Researcher: The target is an Rrf2 family transcriptional regulator from Streptococcus.

Target sequence: MKQSVQLSDAVHIMVYITVEKDPALLKSRVIASSIQTNPSNVRKIMANLKKSGLIVTQQGKVTPQLARPAEAISLLDIFKSLPGDNHLLQVDTKTNMDCVIGANIQDTLKATYDKLQANVEKEMAEISLAQLTADLSEKAIAKDSSQEQKLSDFVQKREA

Starting minibinder: SSPALFNRFARLVERAVEAKKAGRISEAEFHDAADEIMYNALQAGLTSDEVDELIDIENRLNQ

Here is the predicted structure of the unmutated complex.
Amino acid sequence: MKQSVQLSDAVHIMVYITVEKDPALLKSRVIASSIQTNPSNVRKIMANLKKSGLIVTQQGKVTPQLARPAEAISLLDIFKSLPGDNHLLQVDTKTNMDCVIGANIQDTLKATYDKLQANVEKEMAEISLAQLTADLSEKAIAKDSSQEQKLSDFVQKREA
Amino acid sequence: SSPALFNRFARLVERAVEAKKAGRISEAEFHDAADEIMYNALQAGLTSDEVDELIDIENRLNQ
């Protein structure tokens, strides 16, 4: 039912790895401070990201890096890295099978929820890590222009 | 990987937690050590599932 903050934390980690170049700032405890979570939670999410082929470690270092360019990593890729079945909507499986409504509601809703799930996944596949990083960088620079030195390279021109 | 290899890394996790609880290393030093342990476990051939189990051990010992 609730997987909302886990995706948010995974995206946060991926954006952080994309923009941060200093190996000393790519430790689990530093990333965890940015999220305000336990460093072991960051290690678990990173293990899933590595298992899914989205991040790798540098030779001889614990330092993570993207396994491929941010343009080639989608929100769907990050979503599918999370543990579990990744279903956003859950059908109640404990309905009364002796009732004509209860006996048939589960299959009815499953068909509808599968269609909604497919539509959301299609949209997630069209959102890249590069887009998310650009959007974040634009917002950060707008709030604090001193961030431009670090973040301007991630900003992309918006097509009109 | 082998049970002996997994147990070697599990003992490193246990020692790091013990050192933290005893005050021999700081919280920051502990998490930096934990990062190193998990990296070295992967380099030594533990699977991602085995590393996840090491993290579960870490969490249980810190409670």

Modeller: All structures and outcomes here are computed predictions, plausible but unconfirmed by measurement.

Researcher: The first round is N59Y, in the binder's third helix, where Asn59 hydrogen-bonds to the target's Ser40. What happens?

Modeller: Predicted affinity is lower. Tyr59 only grazes target Asn38, while binder Glu58 takes over the bond to Ser40. The bulky ring probably finds little to rest against.

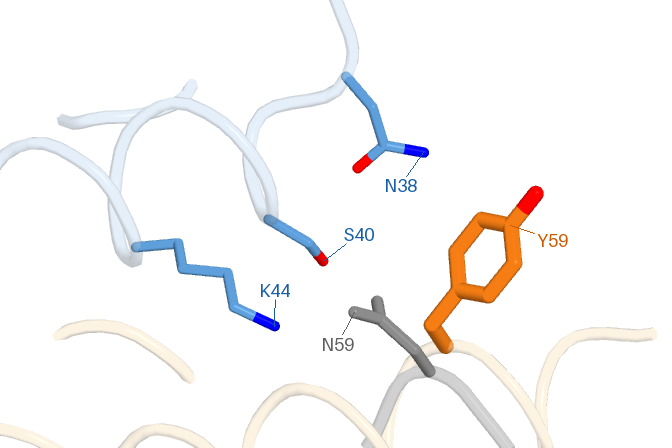
N59Y, with the old side chain in gray, the new one in orange, and target Asn38, Ser40 and Lys44 in blue. Throughout, dashed lines are the polar contacts of just the one model drawn; the discussion ignores those that don't recur across predictions.

Researcher: Next door, binder Glu58 forms a salt bridge with target Arg43. What about E58W?

Modeller: It is expected to hurt badly, and no reliable binding pose emerges. Tryptophan cannot pair with the arginine's charge and may also crowd it.

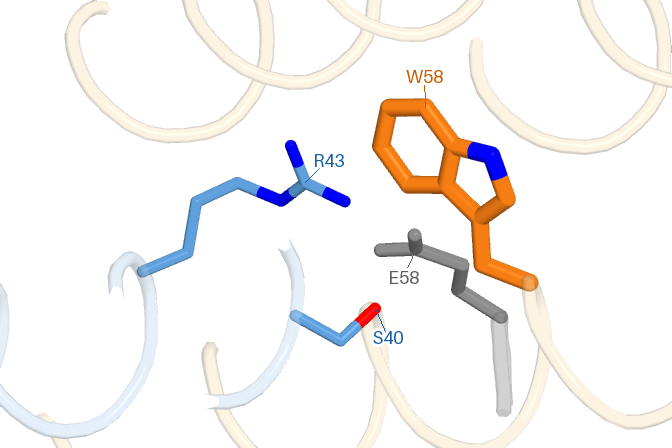
E58W beside target Ser40 and Arg43.

Researcher: In the binder's second helix, His31 rests against target Arg29 and Pro39 and hydrogen-bonds to Arg43. How does H31R fare?

Modeller: Predicted affinity is much lower, and the binder cannot be placed with confidence. A positive charge between two target arginines is likely to be repelled.

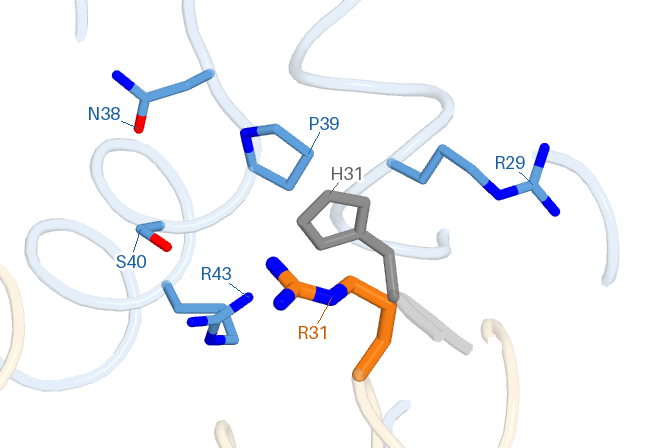
H31R among target Arg29, Pro39 and Arg43.

Researcher: And A34Y+Y39A? Binder Ala34 touches target Arg43. Binder Tyr39 lies on the target's loop at Thr57, Gly60, Lys61 and Val62, hydrogen-bonding to its backbone.

Modeller: The pair is expected to hurt greatly and leaves no trustworthy pose. Crowding Arg43 or stripping away the loop contacts could be responsible, but the two cannot be separated.

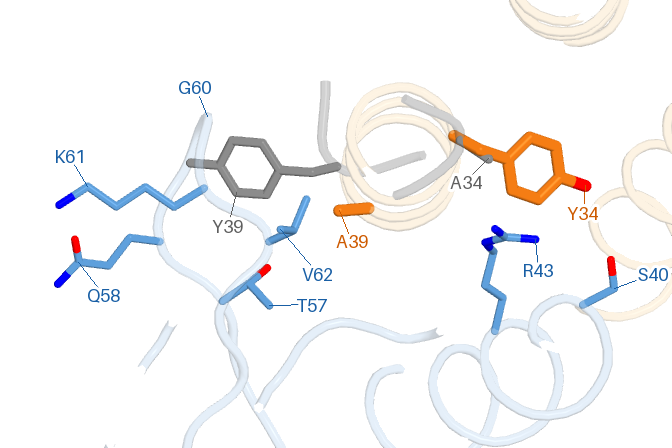
A34Y+Y39A with target Arg43, Thr57, Gly60, Lys61 and Val62.

Researcher: Binder Asp32 makes salt bridges to target Lys27 and Arg29. What does D32E do?

Modeller: It lowers predicted affinity. Glu32 keeps Lys27 but loses Arg29, and new packing elsewhere does not compensate. The shorter acid seems better placed to reach both charges.

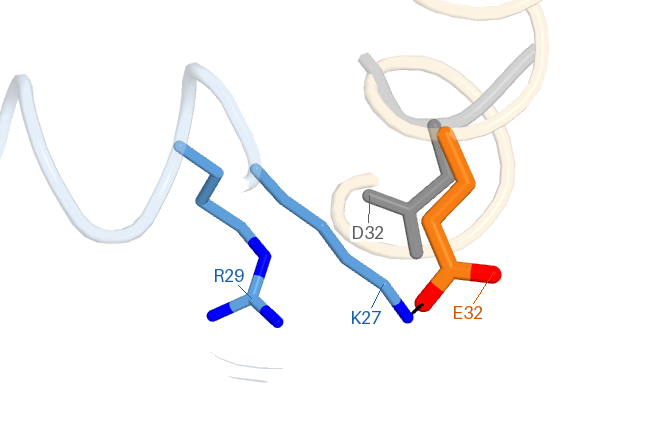
D32E beside target Lys27 and Arg29.

Researcher: Next is A28W+D35W. Binder Ala28 touches target Arg29, while binder Asp35 hydrogen-bonds to target Ser28 and pairs with Arg43.

Modeller: Predicted affinity is about the same, so the starting design remains the parent. The binder shifts, setting Trp28 against target Lys27, Arg29 and Val30, and Trp35 against a target patch including Met46, Ala47, Ile55 and Val62. This packing may just offset the lost polar contacts, which include binder Asp32's bridge to Arg29.

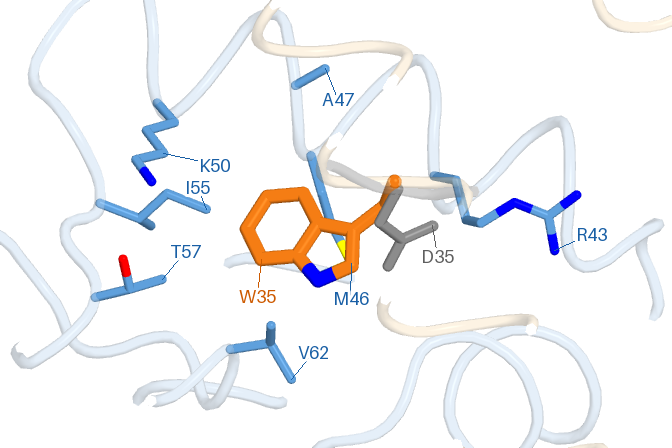
D35W, with the old binder laid onto the new pose, near target Arg43, Met46, Ala47, Ile55, Thr57 and Val62.

Researcher: What about H31Q+N59D? That replaces the histidine touching target Arg29, Pro39 and Arg43, and the asparagine bonded to target Ser40.

Modeller: Predicted affinity is higher, and this becomes the parent. Gln31 keeps the histidine's contacts, while Asp59 only brushes Ser40. Binder Met38 now meets target Arg43, and binder Ser48 meets target Ala47. Extra negative charge may suit this basic surface, but the contacts do not clearly explain the gain, and neither mutation can be credited alone.

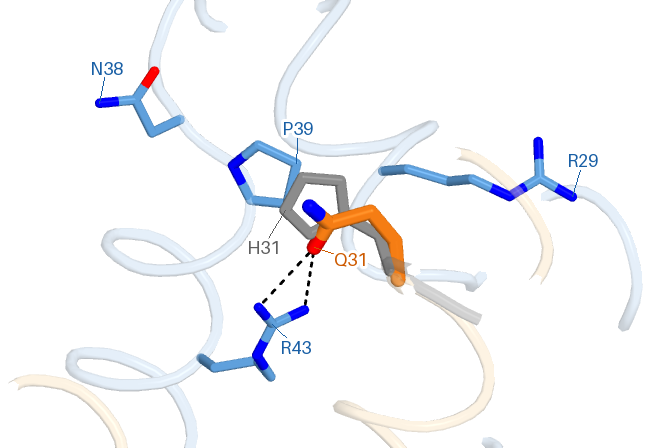
H31Q among target Arg29, Pro39 and Arg43.

Researcher: Binder Met38, in the second helix, now leans on target Arg43. How does M38F compare?

Modeller: It is expected to help and is carried forward. Phe38 keeps Arg43 and adds Met46 and Ala47 on the same target helix. Binder Gln43 and Ser48 also gain hydrogen bonds to the target backbone, at Gly60 and Ala47 respectively. A rigid ring probably covers this nonpolar patch better than flexible methionine.

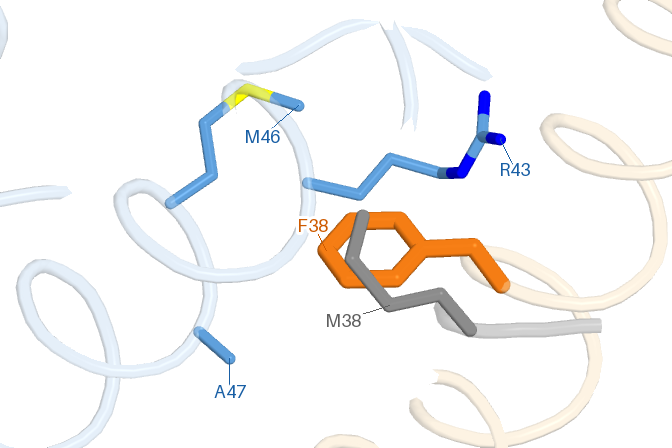
M38F beside target Arg43, Met46 and Ala47.

Researcher: One helical turn along, binder Leu42 lies against target Lys50. What comes of L42E?

Modeller: Predicted affinity falls far below the parent's. Glu42 forms a salt bridge with Lys50, but binder Phe38 loses target Met46 and Ala47. The new charge pair seems a poor trade for the packing that leucine supports nearby.

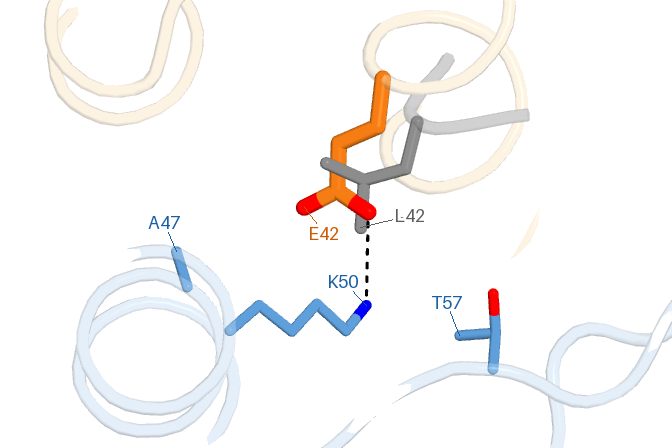
L42E near target Ala47, Lys50 and Thr57.

Researcher: Then Y39H+I55L? Binder Tyr39 now touches target Thr57, Val62 and Thr63, and the binder's Ile55, in its third helix, touches target Ser40, Arg43 and Lys44.

Modeller: Together they are expected to hurt severely. His39 loses Thr63, Leu55 keeps only Lys44, and binder Phe38 and Leu42 also lose packing. Either mutation could be loosening the fit.

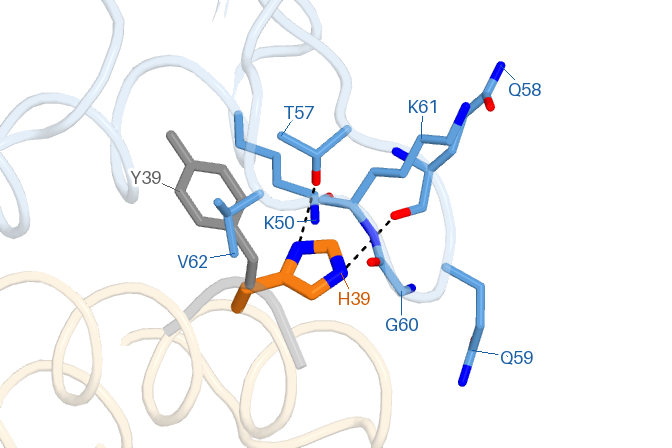
Y39H with target Lys50 and the loop from Thr57 to Val62.

Researcher: What if L42V replaces the leucine resting on target Lys50?

Modeller: Predicted affinity is much lower. Val42 touches target Ala47, Lys50 and Lys51, yet binder Phe38 again loses target Met46 and Ala47. Since glutamate and valine share that loss, leucine's particular shape probably helps seat the ring.

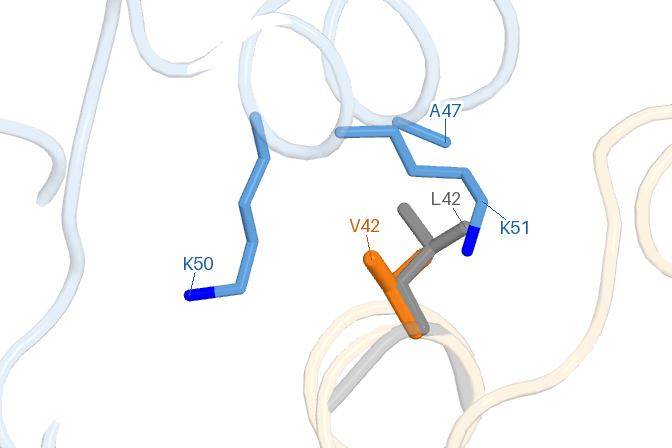
L42V, with the old binder laid onto the new pose, near target Ala47, Lys50 and Lys51.

Researcher: How about D32Y+F38W? Binder Asp32 bridges target Lys27 and Arg29, and binder Phe38 covers target Arg43, Met46 and Ala47.

Modeller: This is expected to hurt a great deal, with no dependable pose to inspect. Tyrosine gives up the charge and tryptophan may be too large, though their shares of the loss are unknown.

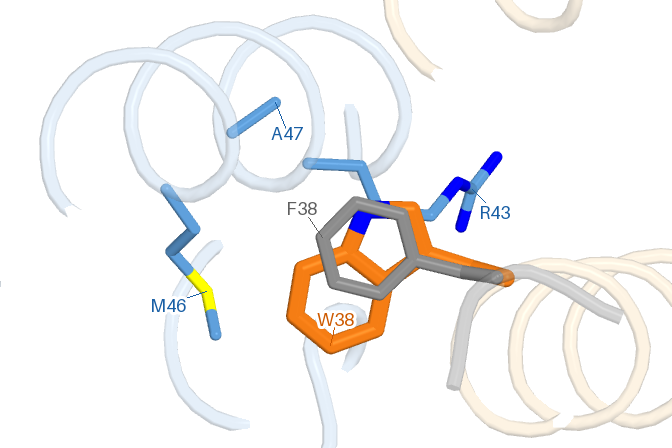
F38W beside target Arg43, Met46 and Ala47.

Researcher: Early in the third helix, binder Asp49 touches target Lys51 and forms a salt bridge with it. What does D49E change?

Modeller: Predicted affinity is essentially unchanged, and the parent keeps aspartate. Glu49 loses the packing but holds the bridge, suggesting that charge matters more than length here.

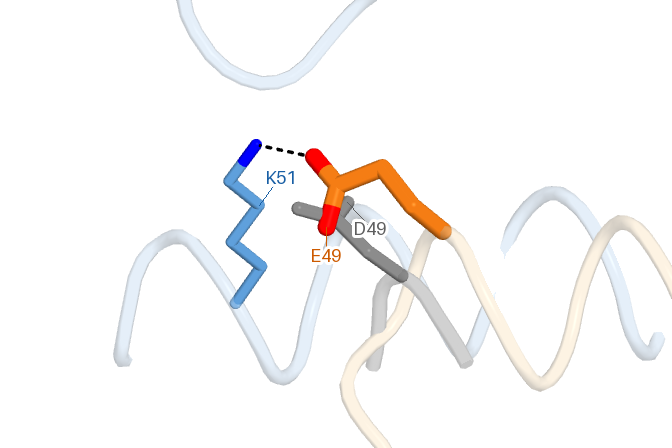
D49E beside target Lys51.

Researcher: Binder Asp52 has a salt bridge to target Lys44. And D52L?

Modeller: Predicted affinity is higher, so Leu52 joins the parent. It lies against target Lys44 and Ala47, while binder Asp59 picks up a bridge to Lys44. The lysine likely gains a nonpolar partner for its hydrocarbon stem while its charged tip stays paired.

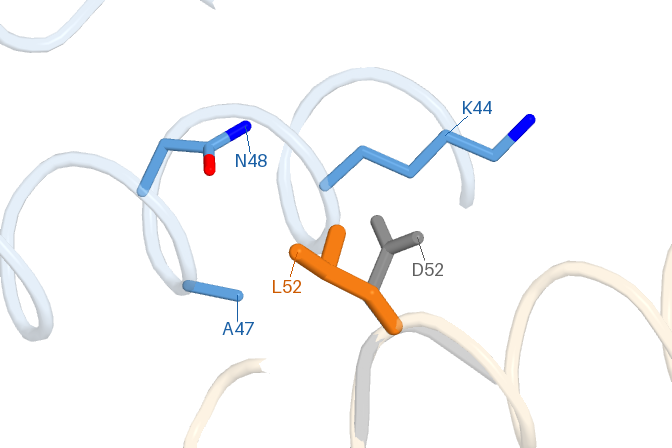
D52L near target Lys44, Ala47 and Asn48.

Researcher: What about I55Y, where the binder's isoleucine sits against target Ser40, Arg43 and Lys44?

Modeller: That is expected to hurt substantially. Tyr55 still touches Arg43 and Lys44 and adds a hydrogen bond to Arg43, but loses Ser40. Leucine also lost Ser40 in its paired round, so isoleucine's compact, beta-branched shape may fit this spot especially well.

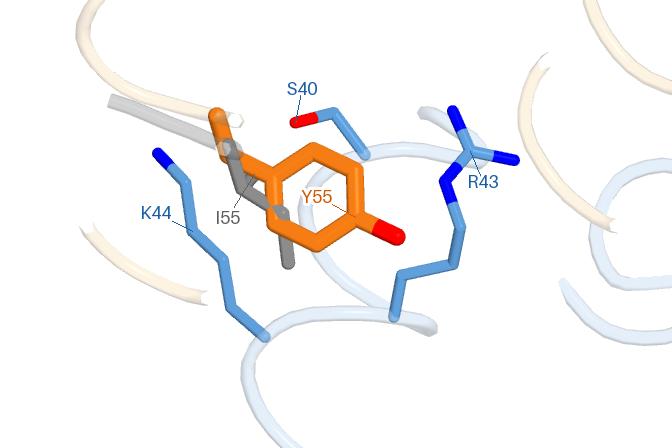
I55Y among target Ser40, Arg43 and Lys44.

Researcher: And Y39I, replacing the binder tyrosine that lies on target Thr57, Val62 and Thr63?

Modeller: Predicted affinity is lower. Ile39 keeps Thr57 and Val62 but not Thr63. Binder Phe38 also loses target Met46 and Ala47, and binder Leu42 loses target Lys50. The round containing Y39H shows the same losses, suggesting that tyrosine helps position the second helix.

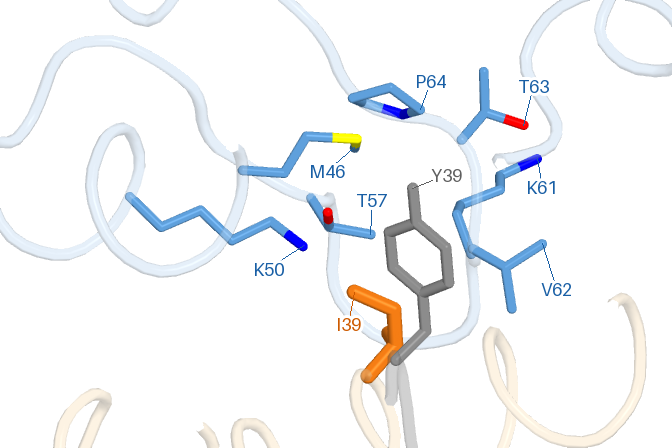
Y39I near target Met46, Lys50, Thr57, Val62 and Thr63.

Researcher: Which design comes out best overall?

Modeller: The one carrying H31Q+M38F+D52L+N59D. Its predicted affinity is far higher than the starting design's, and its interface is modelled with confidence.

Final sequence: SSPALFNRFARLVERAVEAKKAGRISEAEFQDAADEIFYNALQAGLTSDEVLELIDIEDRLNQ

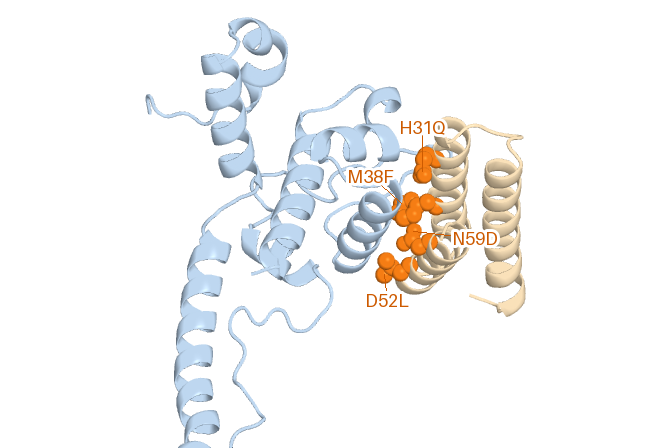
The whole final complex, with the target in pale blue, the binder in pale orange and the side chains that differ from the start as orange spheres.

Researcher: So what does this target want from a binder?

Modeller: The predictions favor a closely fitted nonpolar center surrounded by acidic and polar side chains. In the center, binder Phe38 covers target Arg43, Met46 and Ala47, apparently supported by binder Tyr39 on the target's loop and binder Leu42 on target Lys50. Binder Leu52 and Ile55 extend that packing around target Lys44.

Around them, the binder's acids meet the target's positive charges: Asp32 pairs with Lys27 and Arg29, Asp35 and Glu58 with Arg43, Asp56 and Asp59 with Lys44, and Asp49 with Lys51. Binder position 32 favors the shorter acid, position 49 accepts either, and position 31 suits a neutral hydrogen-bonding residue such as glutamine.

The predictions argue against arginine at binder position 31, large aromatics at 55, 58 or 59, and the replacements tried for Tyr39 and Leu42. A new salt bridge or hydrogen bond is not expected to help when it costs the central packing.